Designing a nanobody against an Actinomycetes HAD superfamily hydrolase

This site on an Actinomycetes hydrolase of the HAD superfamily poses a mixed chemical problem. Acidic side chains lie among alanines, larger nonpolar residues and exposed backbone, so a binder has to cover greasy surface without leaving polar groups stranded. The structures here are computed models of the complex, and every binding outcome is predicted from them rather than measured.

Target sequence: MQSEGSANRVVFWDFDGTLARRRGMWSGALVDALALLGPTTVTAEDLKPGLADGFPWHRPDEVVEVTDATGWWQRLAPVLVRAYRAAGVPAKSAHAAAARVATQFYRADAWELIDGATAALGLTRENGYRNVILSNHGPELAELVAALGLDRWIDLVITSALVGAEKPNPRIFRHALRVSDAGSDCWMVGDNPAADVQGARAVGIRAILADGAYADARGVTVVEAAHQIVGRSGSSSGPGHVRMRDGIADA

Starting nanobody: QVQLVESGGGLVQPGGSLRLSCAASGFIFGISAMTWVRQAPGKGPEWIAVIKGDGSIYRTDSTKGRFTISRDNAKNTLYLQMTSLKPEDTALYYCAKLLILRGEGKIDYRGPGTQVTVSS

Structure prediction before any mutation:
Amino acid sequence: MQSEGSANRVVFWDFDGTLARRRGMWSGALVDALALLGPTTVTAEDLKPGLADGFPWHRPDEVVEVTDATGWWQRLAPVLVRAYRAAGVPAKSAHAAAARVATQFYRADAWELIDGATAALGLTRENGYRNVILSNHGPELAELVAALGLDRWIDLVITSALVGAEKPNPRIFRHALRVSDAGSDCWMVGDNPAADVQGARAVGIRAILADGAYADARGVTVVEAAHQIVGRSGSSSGPGHVRMRDGIADA
Amino acid sequence: QVQLVESGGGLVQPGGSLRLSCAASGFIFGISAMTWVRQAPGKGPEWIAVIKGDGSIYRTDSTKGRFTISRDNAKNTLYLQMTSLKPEDTALYYCAKLLILRGEGKIDYRGPGTQVTVSS
Repeated sequence: MQSEGSANRVVFWDFDGTLARRRGMWSGALVDALALLGPTTVTAEDLKPGLADGFPWHRPDEVVEVTDATGWWQRLAPVLVRAYRAAGVPAKSAHAAAARVATQFYRADAWELIDGATAALGLTRENGYRNVILSNHGPELAELVAALGLDRWIDLVITSALVGAEKPNPRIFRHALRVSDAGSDCWMVGDNPAADVQGARAVGIRAILADGAYADARGVTVVEAAHQIVGRSGSSSGPGHVRMRDGIADA
Repeated sequence: QVQLVESGGGLVQPGGSLRLSCAASGFIFGISAMTWVRQAPGKGPEWIAVIKGDGSIYRTDSTKGRFTISRDNAKNTLYLQMTSLKPEDTALYYCAKLLILRGEGKIDYRGPGTQVTVSS
């Protein structure tokens, strides 16, 4: 077992509410898709009840067979149609709008970076950490990450759609540790206390609760999380370490 | 089903121009990084240019700015404007959808290509 000599220092980052957010989230995307068919009085609030169940992350104990992007969206389509129908959208329009949701949800100009996201990613990278996105998301997440200009700071993108397991299921966390070649110096930063923090801790990953898009300010900023991470690793260097660390020498 | 269909190739005289098109369907074009690649007979593939979802463009030095990549997200179409064509530009030109991470692109899907022949 050679993992210790080559093992990486890794920070796992949630995406939604931690590094970026989409205007209106899923209900906003459904409104955007419906609006392509013509003027509508349906609001995001009208759509939220139908979106409260049926997504893969609503059943995180289930593991599913990984398909392609088309298959993933086809599995989700009935949930989207039912949400539209529950909001009073006629069946024909509901199916037409549901077919457009993927493009609207993953439209780059509907997303914005969380304040401090690039600074936080930069700080951890400068201090020898690989940055890995670990998110309950659709199959197109890596493309969105690149479209938002985050790819230069991100070593891997792990989306649940391409793993077949959702946070907090230990399977996705164990997968993340394996594919990132993570050593004992690894962290999870996310804004969901159950999916991110408790899920990571259940498999031995240290976790920091980030201040999230869900209007609960119980966490720290992503920049503060980055400082906590690099501050703790720096204090463990001990006597005899060299002045430069980036892969040049060990203590 | 991902589909990429190139067009606009053909026979052209040295010094001429061509505009290649790549019609895309079956994926979210507007956030996808796209590229043009060429392959001459008996040679390995040579990437020409990449255009990312944010509009950033990266190009190889080998065409010395004679080729310009562009996209029209409303039409789900990728373009390559080629000018000052030379016989060594003779190749099969194909478009591809990329996955980009850490500045490194991996071809996800490619089209069948369109032949460009530069000859008098």

Numbering is sequential along each chain, with no antibody scheme applied. At the start, the binder's CDR1 residues I28 and I31 rest on a patch around target Y106. Binder K52 in CDR2 forms a salt bridge with target D151, while K97 and R102 in CDR3 pair with target E143 and D155, respectively.

1. Carrying G53A, R102M and D108Q, the binder is predicted to hold the target more strongly than the starting design does. In CDR2, A53 puts a methyl group against target A147, which glycine only grazes. In CDR3, M102 gives up the salt bridge but lies against target R125, W153, I154 and D155, and Q108 removes a negative charge beside target E143. Better packing and less repulsion are both plausible causes, but the pose shifts and no replacement is tested alone. This candidate becomes the running best.

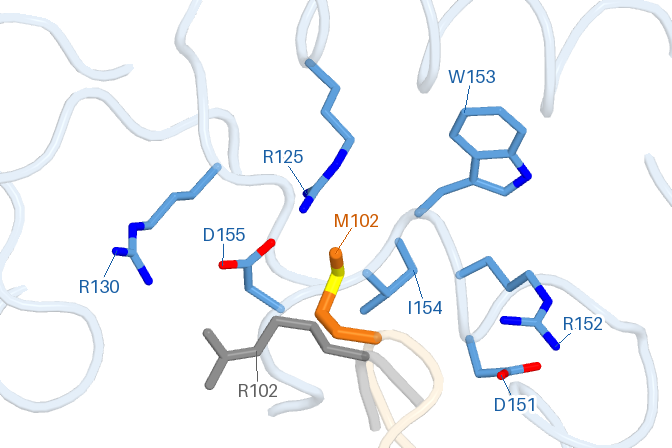
R102M near target R125 and D151 through D155, with the old side chain gray, the new one orange and target residues blue. Dashes in these pictures mark polar contacts in a single prediction; a bond that most other predictions lack is treated as absent in the text.

2. Put simply, I28V is predicted to make the binder stick far less tightly. I28 nestles against target A102, Y106 and E140. Valine, one carbon shorter, picks up T103 but loses Y106, and in the shifted pose binder I31 and A53 both leave target A147. New contacts elsewhere apparently cannot make up for isoleucine's reach, so I28 stays.

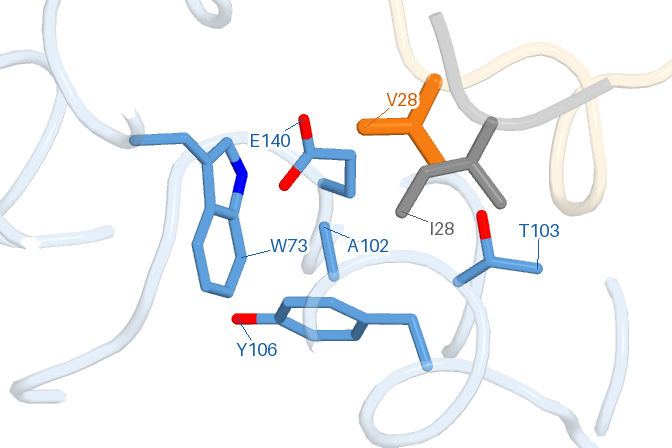
I28V among target W73, A102, T103, Y106 and E140.

3. Looking at G55S, the predicted binding verdict is neutral. Neither residue makes lasting contact with the target from this CDR2 position, so the added hydroxyl probably has little to offer. The running best keeps glycine.

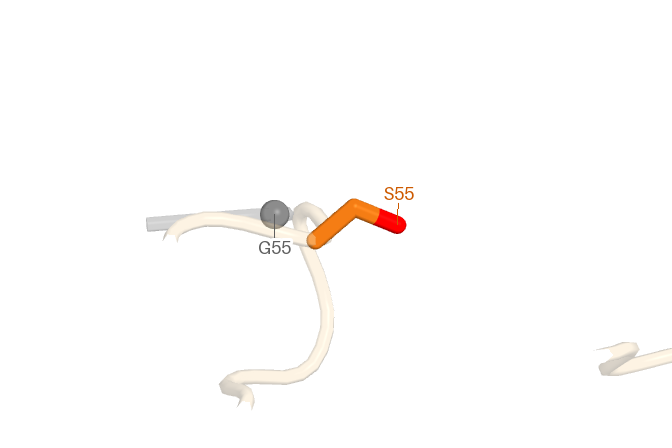
G55S, with no target residue near enough to draw.

4. With K52A, L99I and I100P, the modelled interaction roughly matches that of the running best. A52 loses the salt bridge to target D151, and I99 lets go of target A142. As the pose shifts, however, P100 settles against target A142 and E143, and binder L101 reaches target D151 and V157. Gains and losses may cancel, and none of these replacements is kept.

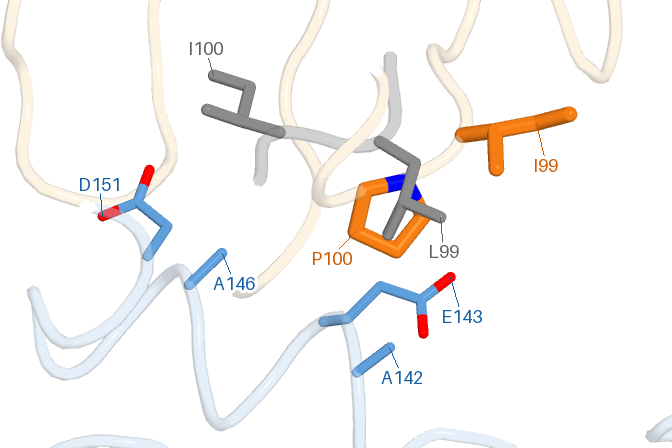
I100P and L99I beside target A142, E143, A146 and D151.

5. In short, L98V is expected to leave the binder sticking about as before. Although it sits in CDR3, neither side chain steadily engages the target. Binder I31 gains contact with target A108 to no evident benefit, and L98 stays.

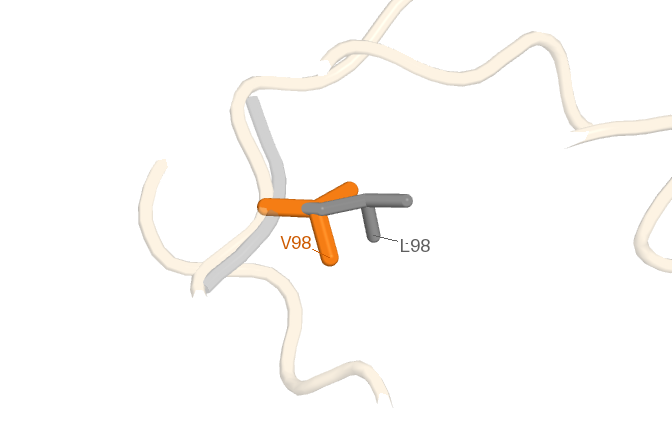
L98V, with no target residue within drawing distance.

6. For K52R, the computed verdict on binding is favorable. Arginine keeps the salt bridge to target D151, while new hydrogen bonds link the backbone of binder M102 to that of target I154, and the backbone of binder G103 to D151. The broader guanidinium group may hold the aspartate in a way that helps CDR3 seat. This is the new running best.

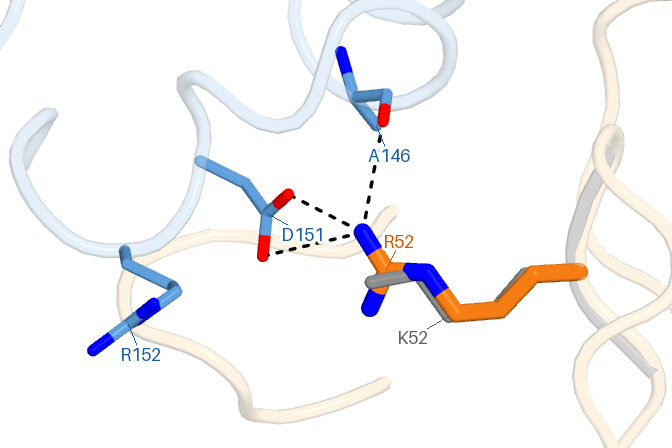
K52R next to target A146, D151 and R152.

7. Carrying S32D, R52K and M102P, the binder has a far weaker predicted interaction than the running best. No reliable pose emerges, so only the old contacts offer clues. D32 would put an acid in CDR1 near target E143, and K52 undoes the previous gain. Proline lacks an amide hydrogen and could disrupt position 102's backbone pairing with target D151 and I154. Any of these might be responsible, and all are dropped.

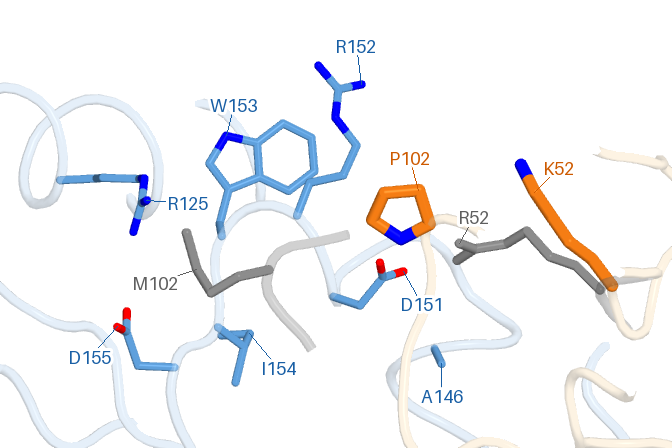
M102P and R52K laid onto the earlier design's pose, near target R125, A146 and D151 through D155.

8. Put simply, I28N loosens the binder's predicted grip. Asparagine only brushes target A102, T103, Y106 and E140, the pose shifts, and binder A53 comes off target A147. A polar amide seems a poor substitute for hydrocarbon against this patch, so the running best is unchanged.

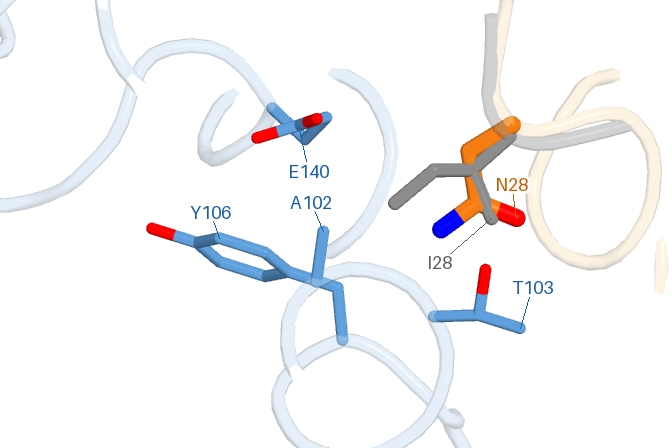
I28N facing target A102, T103, Y106 and E140.

9. Looking at I100Y and M102R, the predicted verdict on binding is favorable. Y100 lies against target D151 as isoleucine does, but offers a broad ring. R102 trades methionine's wider packing for the salt bridge to target D155 and keeps its backbone hydrogen bonds. Binder L99 also reaches target E143, and binder G103 pairs with the backbone of D151. The credit cannot be divided between the replacements, and both enter the running best.

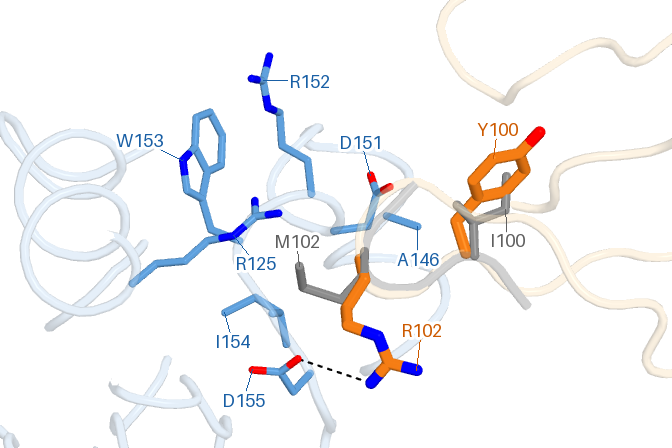
M102R and I100Y alongside target R125, A146 and D151 through D155.

10. With Y100G, the modelled interaction is far weaker than that of the running best. The ring's contact with target D151 disappears, binder L99 leaves target A142 and E143, and binder R102 loses its backbone bond to D151. Glycine removes bulk and adds flexibility, which probably unsettles the neighboring loop. Y100 stays.

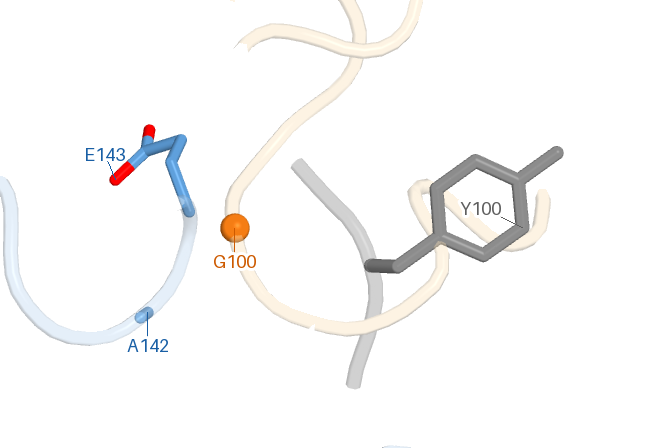
Y100G near target A142 and E143, with the old binder laid onto the new pose.

11. In plain terms, I28T with K97Y is expected to make the binder stick much less tightly. It adopts a different pose, with T28 on target P49 and Y97 on target A52. Both the isoleucine's packing around target Y106 and the lysine's salt bridge to target E143 are gone. Either loss could drive the move, and neither replacement is kept.

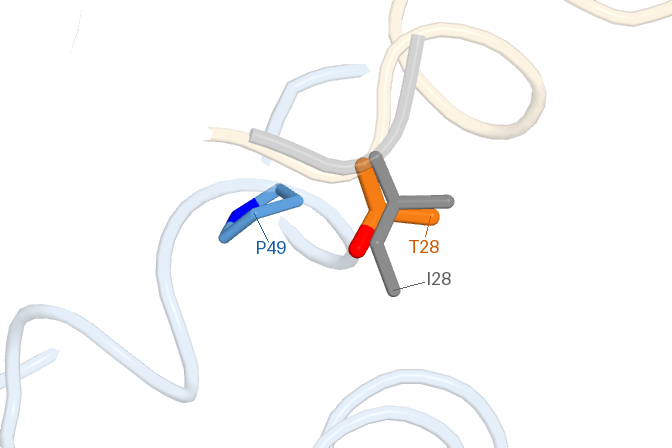
I28T near target P49, with the old binder laid onto the new pose.

12. For R52T and L101K, the computed binding verdict is strongly unfavorable, and the binder cannot be placed with confidence. In the running best, R52 bonds to target D151 and the backbone of A146, while L101 rests on target I154, D155 and L156. Threonine is probably too short and neutral for the first role, and lysine brings charge to a partly nonpolar contact. The candidate is set aside.

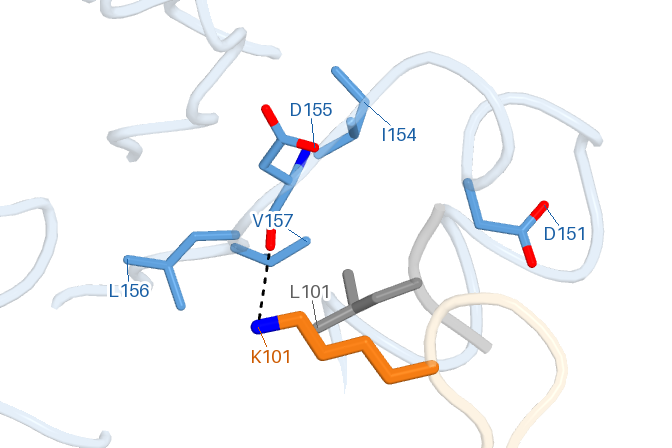
L101K with target D151 and I154 through V157.

13. Carrying L99E and G103R, the binder is predicted to interact far more weakly than the running best. E99 loses leucine's hold on target A142 and E143, plausibly through repulsion by the latter. R103 gains a salt bridge to target D155, but backbone hydrogen bonds from binder positions 102 and 103 to target D151 vanish. The new charge pair apparently cannot cover those losses, so both replacements are dropped.

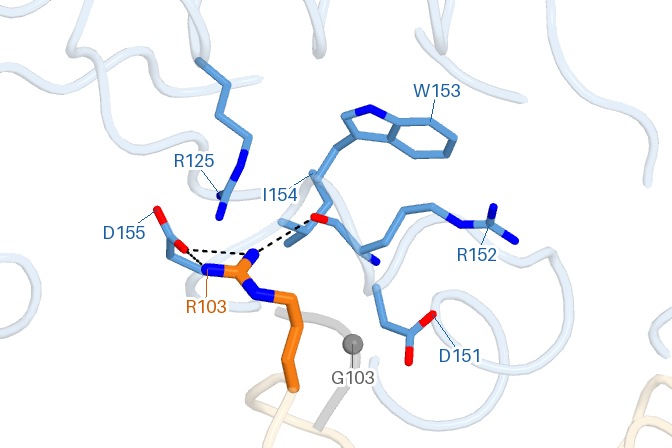
G103R beside target R125 and D151 through D155.

14. Put simply, Y100H makes predicted binding much weaker. Histidine only skims target A146 and D151, and binder L99 and R102 lose the same contacts as with glycine. Its smaller, more polar ring seems unable to brace the loop, so tyrosine remains.

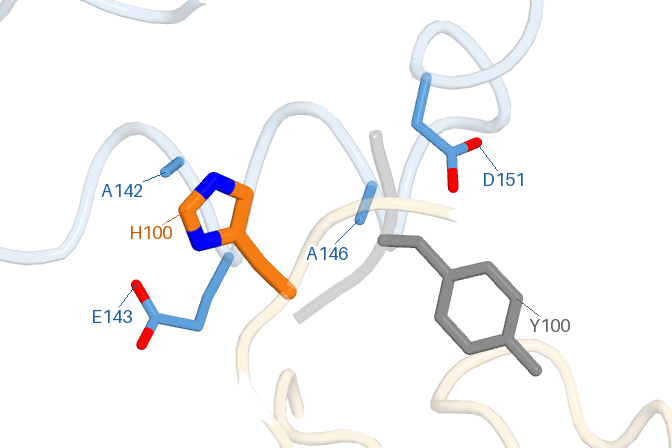
Y100H near target A142, E143, A146 and D151.

The best design overall is candidate 9, which carries K52R, G53A, I100Y and D108Q, with position 102 back at arginine. Its interface is modelled with confidence, and its predicted binding is far better than the starting design's.

Final sequence: QVQLVESGGGLVQPGGSLRLSCAASGFIFGISAMTWVRQAPGKGPEWIAVIRADGSIYRTDSTKGRFTISRDNAKNTLYLQMTSLKPEDTALYYCAKLLYLRGEGKIQYRGPGTQVTVSS

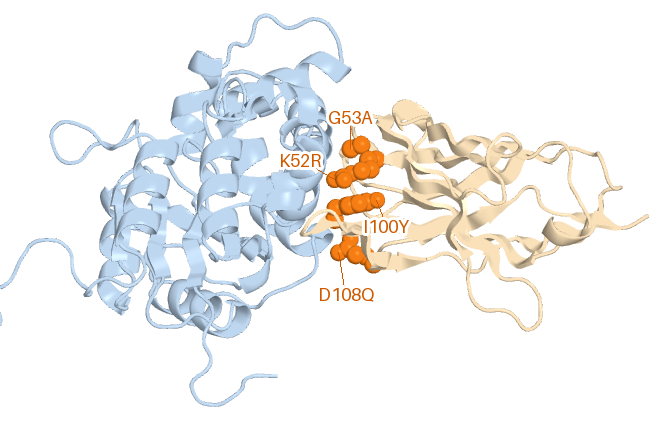
The final complex, with the target pale blue, the binder pale orange and side chains that differ from the start as orange spheres.

So what does this target want? The predictions favor nonpolar binder side chains at the packing sites: I28 and I31 around target Y106, A53 on target A147, L99 by target A142 and L101 by target I154. They favor positive partners for the acids, with binder R52, K97 and R102 facing target D151, E143 and D155, although methionine also serves at 102. In CDR3, they favor a large tyrosine at 100 and backbone hydrogen bonds from 102 and G103.

The clearest things to avoid are a shorter or polar residue at binder position 28 and glycine or histidine at 100. Combined replacements argue, less firmly, against acids near target E143, charge at binder position 101 and anything that disturbs the backbone at 102 and 103.